Editing a minibinder against the mercuric resistance operon regulatory protein

The target is the mercuric resistance operon regulatory protein from Gammaproteobacteria.

Target sequence: MHYTISEAGRRAGCPAVTIRYYERIGLLPQPARGTNGYRYYTGADVERLAFVVRARELGFGLSDIGELLALAAHHDQPCQAVDEKIAGQLAAVRERIEQLTALQARLERLQAACNGRHPIDQCGILAALSPEATTAGQ

Starting binder: GFEEARRALDEAERRGDRESFEAFERAMQEVEEEADRRGGPDASDEVVDSEEFADLMKYKLELPQRQ

Backbone model:
């Protein structure tokens, strides 16, 4: 079974323009052409594309994804290289969680300070968010 | 059509915002679907091969996930 670029894109959750870009930059191989000249994609091509889509959702950059694809293609390579990529991404996720947790705590403090029961011109939250906060005070 | 996708690409390059890029993506999806039904196999090649397209996709791929 083979698919057009639109069908492959729908199955993998990837816009056709993005598939074409990945092919242009060499992240994905150039597709085969049918006798009618159309690009066609096999089930293996769709699986590879879905792999790229999922890796992007996990926050991997395109260079890392290319390395992951190369590792997956060589079944005899040790898993240590993949483990290192995953560990790096996990560390980045943990750092982002810490940043978001700190942001949550700051927003909770602002919310508690105002609680929404004042006229808008007395709201410290809006004053703190204003680009002119240092001139307007709190 | 192809001209619509080209205009959408030009507008996305000019504005550089998510909304205009999403409009380009929709226009390109329509071109590829028409190619599946009506057009030739290379219908989007002029647009995809342009430097404008490459610049926009590079810009898009530097955005946070969540499109």
């Amino acid at each position: 079974m083979h698919y057009t670029i639109s069908e492959a894109g729908r199955r993998a959750g990837c816009p056709a323009v993005t598939i074409r870009y990945y092919e242009r930059i060499g992240l994905l191989p150039q597709p085969a052409r049918g006798t009618n000249g159309y690009r066609y994609y096999t089930g293996a091509d769709v699986e590879r594309l879905a792999f790229v889509v999922r890796a992007r959702e996990l926050g991997f950059g395109l260079s890392d994804i290319g390395e992951l694809l190369a590792l997956a293609a060589h079944h005899d390579q040790p898993c240590q290289a993949v483990d290192e990529k995953i560990a790096g991404q996990l560390a980045a996720v943990r750092e982002r969680i810490e940043q978001l947790t700190a942001l949550q705590a700051r927003l909770e403090r602002l919310q508690a300070a105002c609680n929404g029961r004042h006229p808008i011109d007395q709201c410290g939250i809006l004053a703190a968010l204003s680009p002119e906060a240092t001139t307007a005070g709190q | 059509g192809f001209e619509e996708a080209r205009r959408a690409l030009d507008e996305a390059e000019r504005r550089g915002d998510r909304e205009s890029f999403e409009a380009f993506e929709r226009a390109m999806q329509e071109v590829e679907e028409e190619a599946d039904r009506r057009g030739g196999p290379d219908a989007s090649d002029e647009v995809v091969d342009s430097e404008e397209f490459a610049d926009l996709m590079k810009y898009k791929l530097e955005l946070p996930q969540r499109q």

All structures and effects described here are a structural model's predictions, plausible but untested by experiment.

What happens when the starting binder receives E33I in helix 2 and M57E in helix 4?

Prediction: The pair is expected to reduce affinity, and the model cannot place the mutant reliably. Binder E33 forms a salt bridge with target R10, while M57 rests against target V17, T18 and Y21. Losing the charge pair or putting a charge on that largely nonpolar patch could each be responsible. The starting design remains the running best.

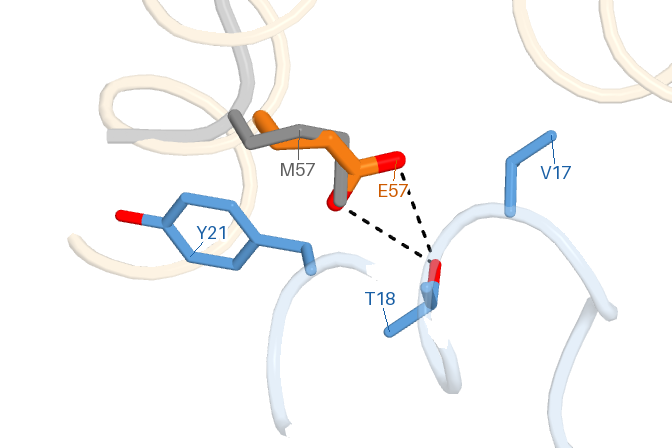
Binder edit M57E near target V17, T18 and Y21, with the old side chain gray, the new one orange and target residues blue. Only one of the repeated predictions is pictured each time, with dashes for its possible hydrogen bonds; the text follows the consensus of the predictions, so the two can differ.

What about E33Y together with F53E in helix 4?

Prediction: Reduced affinity is expected, again without a dependable pose. Tyrosine cannot form the salt bridge to target R10, and glutamate replaces a ring that lies against target V17 and Y21. Either could matter, and neither edit is kept.

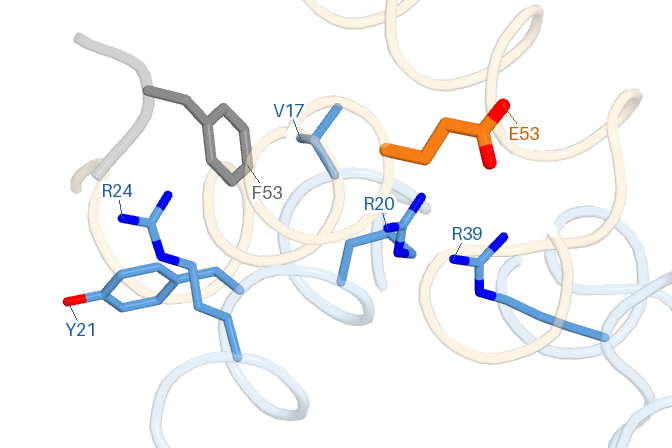
F53E, overlaid on the earlier pose, with target V17, R20, Y21, R24 and R39.

How does L61Y, in helix 4, fare?

Prediction: It is expected to reduce affinity and is dropped. Binder L61 sits against target Y21, and its backbone hydrogen bonds to target R56. The mutant's placement is uncertain, but the larger, more polar ring may fit poorly here.

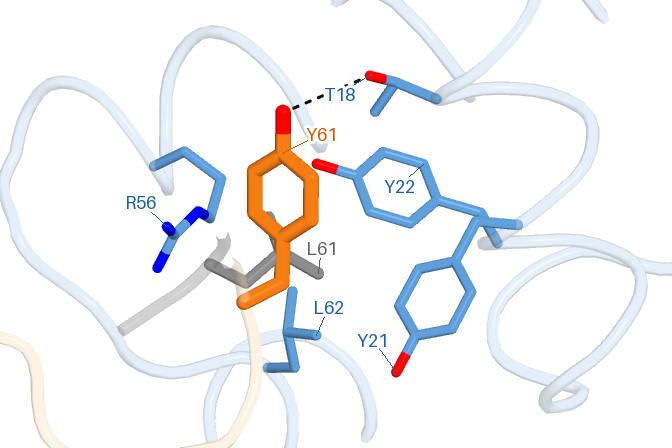
L61Y with target T18, Y21, Y22, R56 and L62.

What does E25Q do in helix 2?

Prediction: The expected effect is reduced affinity, so the edit is discarded. Binder E25 only grazes target P15, V17 and T18, and the mutant has no trustworthy pose. Such light contacts do not explain why removing the charge matters.

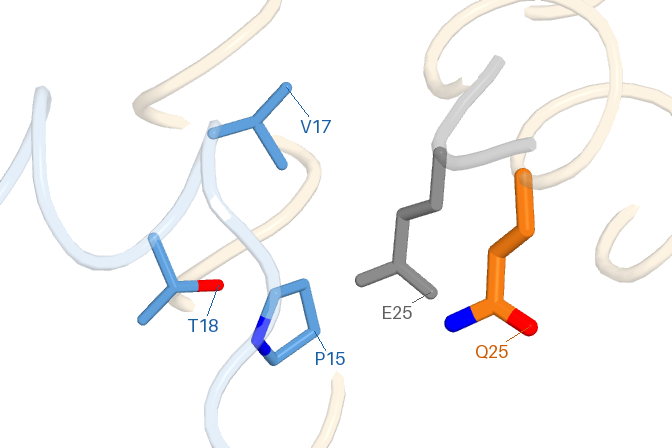
E25Q, overlaid on the earlier pose, with target P15, V17 and T18.

And E25P at the same position?

Prediction: This too is expected to reduce affinity and is set aside, with its binding mode unresolved. Proline can disrupt a helix, but since glutamine also loses, the loss of glutamate itself may matter.

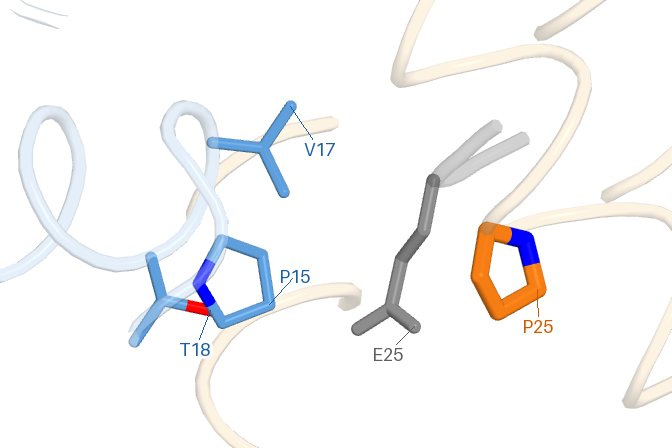
E25P, overlaid on the earlier pose, with target P15, V17 and T18.

What follows from E32Q in helix 2 with G39L in the next loop?

Prediction: Together they are expected to reduce affinity, and both are left behind. Binder E32 lies against target I5 and A16, and the G39 backbone hydrogen bonds to target Y38. Leucine may restrict a turn that glycine allows, though no reliable pose emerges and the edits cannot be separated.

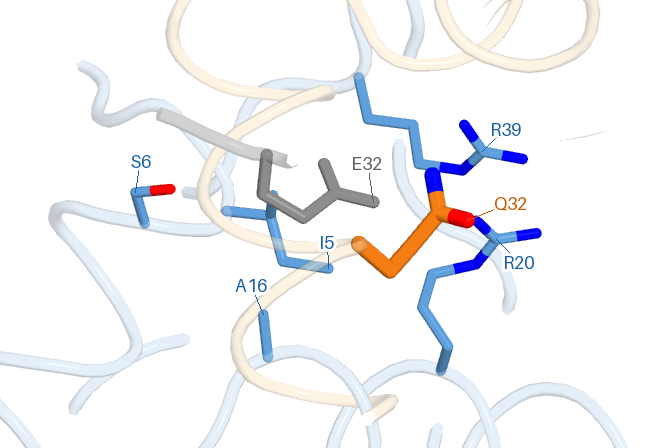
E32Q, overlaid on the earlier pose, with target I5, S6, A16, R20 and R39.

What is the effect of G40Q in that loop?

Prediction: It is expected to enhance affinity, and this mutant becomes the running best. Both glycine and glutamine merely brush target Y38, while binder E32 loses its packing on target A16. The contacts leave the gain unexplained.

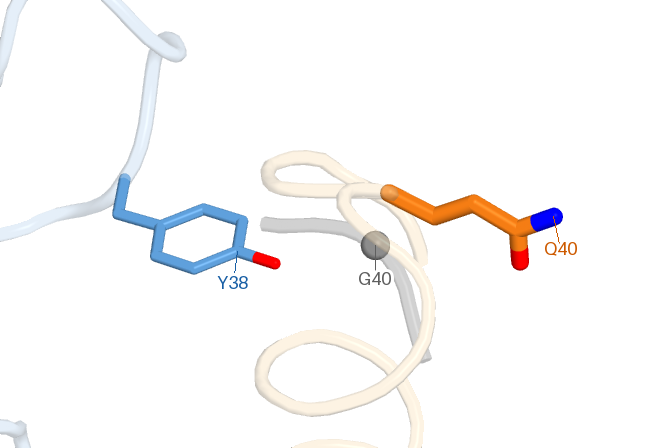
G40Q beside target Y38.

What does D36R, late in helix 2, do to the running best?

Prediction: Enhanced affinity is expected, so the edit is carried forward. Binder D36 leans on target T4 and hydrogen bonds through its backbone to target Y38. Arginine keeps that bond and also lies against Y38, plausibly because its long side chain suits an aromatic neighbor. Elsewhere, binder L61 gains contact with target T18, while binder E25 and E32 stop packing on target V17 and I5, respectively.

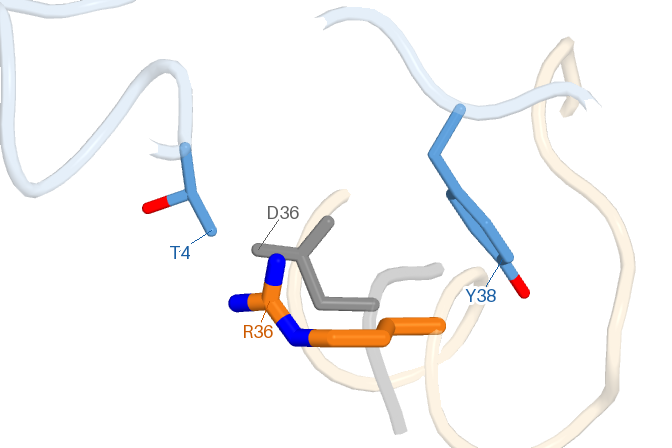
D36R with target T4 and Y38.

How does M28K, in helix 2, compare?

Prediction: It is expected to reduce affinity sharply and is not kept. Binder M28 rests on target V17, whereas the mutant finds no convincing pose. A charged group probably sits badly against this nonpolar side chain.

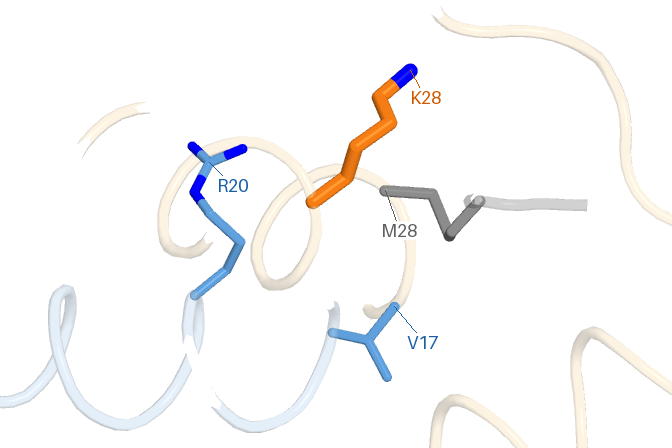
M28K, overlaid on the earlier pose, with target V17 and R20.

What comes of D49E in helix 3 with P64L in helix 4?

Prediction: The pair is expected to enhance affinity, and both join the running best. Binder position 49 keeps its backbone hydrogen bond to target R24, and neither residue at 64 touches the target consistently. Replacing proline might steady the helix, but the contacts credit neither edit.

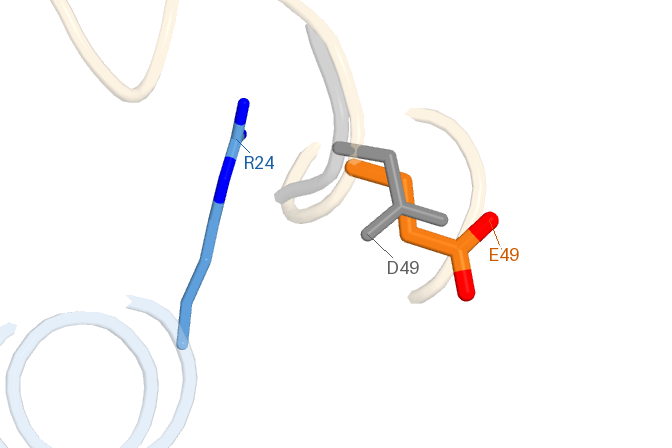
D49E beside target R24.

What about E32L in helix 2 combined with K60Y in helix 4?

Prediction: The expectation is enhanced affinity, and both are retained. Binder E32, which by now forms a salt bridge with target R20, becomes a leucine that only skims target V17 and R20. Binder Y60 lightly touches target P15 and T18, where lysine had no lasting contact.

Meanwhile, binder D45 gains a salt bridge with target R33, and V48 settles against target R24. Binder A35 and G39 lose their backbone hydrogen bonds to target Y38, and R36 loses contact with target T4. The benefit may come from this shift toward helix 3, but it cannot be assigned to one edit.

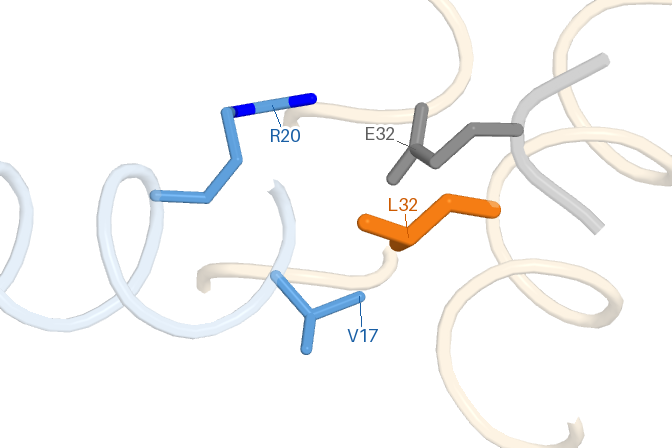
E32L with target V17 and R20, the old binder overlaid on the new pose.

What does M28I do?

Prediction: Affinity is expected to stay about the same, so methionine remains. Isoleucine also rests on target V17, and binder Q65 gains contact with target R56. Either hydrophobic side chain seems adequate.

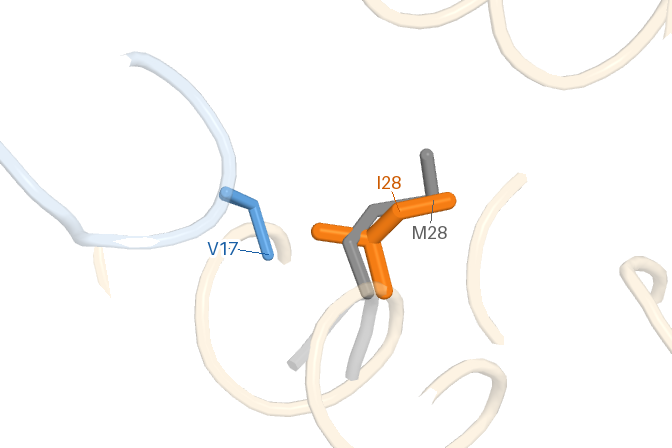
M28I beside target V17.

What happens with E49A in helix 3?

Prediction: Little change in affinity is expected, and the running best keeps E49. Alanine preserves the hydrogen bond to target R24, which binder A54 now also contacts. Because that bond uses the binder's backbone, the acidic side chain appears dispensable.

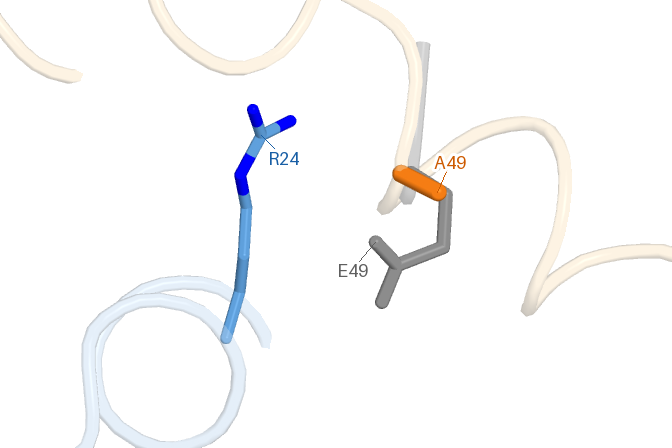
E49A beside target R24.

How do Q29K in helix 2 and P41R in the following loop fare?

Prediction: They are expected to reduce affinity greatly and are rejected. Binder Q29 has only glancing contact with target A16 and V17, while P41 lies against target Y38. The mutant cannot be placed with confidence. Losing proline's packing and rigidity could contribute, as could adding positive charges near an arginine-rich surface.

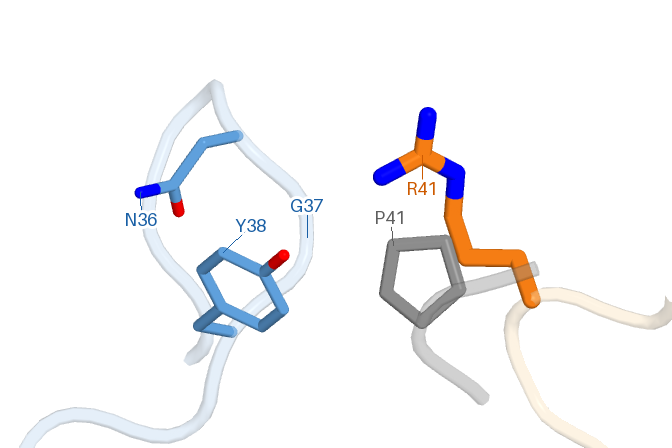
P41R with target N36, G37 and Y38.

What does M28N do?

Prediction: It is expected to reduce affinity, so M28 stays. Asparagine still touches target V17, and binder D42 gains a salt bridge with target R33. Taken with the lysine and isoleucine mutants, this suggests that V17 prefers a hydrophobic partner, with polarity costly and positive charge more so.

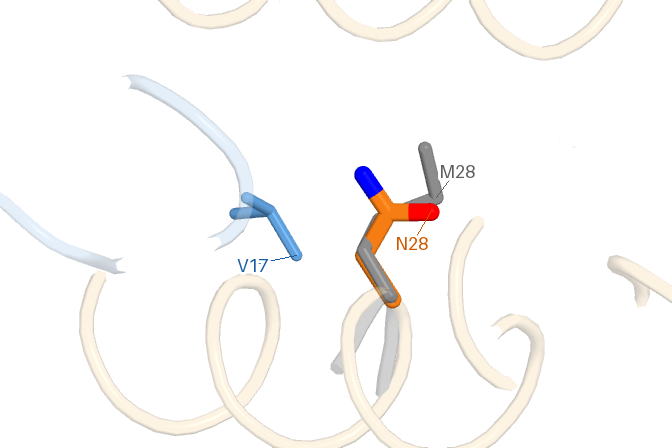
M28N beside target V17.

What follows from E25M in helix 2 with V48A in helix 3?

Prediction: The pair is expected to reduce affinity substantially, and neither edit is adopted. Binder E25 now rests on target P15. Binder V48 lies against target R20 and R24, with a backbone hydrogen bond to R24. Alanine would offer less surface to those long side chains, but the pose is unreliable, and the other replacements of E25 lose too.

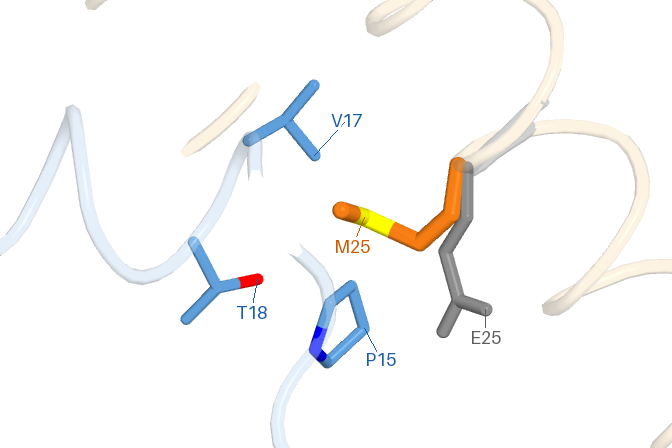
E25M, overlaid on the earlier pose, with target P15, V17 and T18.

The best design overall carries E32L, D36R, G40Q, D49E, K60Y and P64L. It is expected to enhance affinity greatly over the start, and its interface is modelled with confidence.

Final binder: GFEEARRALDEAERRGDRESFEAFERAMQEVLEEARRRGQPDASDEVVESEEFADLMKYYLELLQRQ

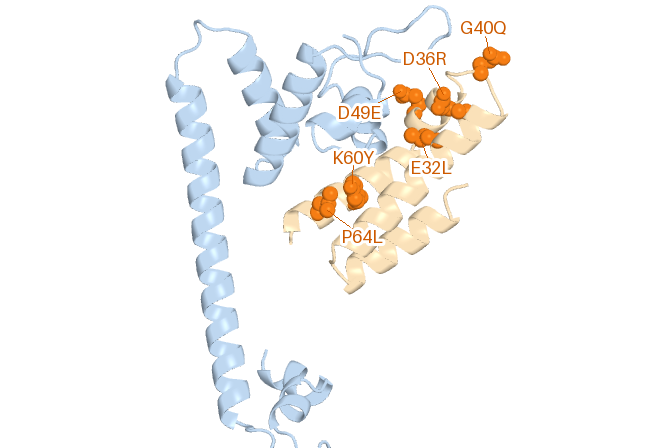
The whole final complex, with the target pale blue, the binder pale orange and side chains that differ from the start as orange spheres.

The predictions favor hydrophobic cover for target V17, T18 and Y21. Binder M28 meets V17, with isoleucine serving about as well. Binder F53 and L61 meet Y21, and M57 spans the patch. Lysine or asparagine at 28 and tyrosine at 61 are disfavored. Glutamate at 53 or 57 also looks risky, though each appears only in a paired mutant.

Around the target's arginines, the predictions favor acidic and hydrogen-bonding partners. Binder D45 pairs with target R20, R33 and R39, and S44 hydrogen bonds to R20. Binder V48 supplies nonpolar packing against R20 and R24, while the backbone of binder positions 48 to 50 holds R24, leaving some freedom of side chain at 49.

At the edges, the favored design hydrogen bonds to target R56 through binder Q65 and the L61 backbone, and to the target G59 backbone through Q65. It also keeps binder P41 against target Y38 and binder E25 against target P15, both best left in place, since every mutant that replaces either is expected to reduce affinity.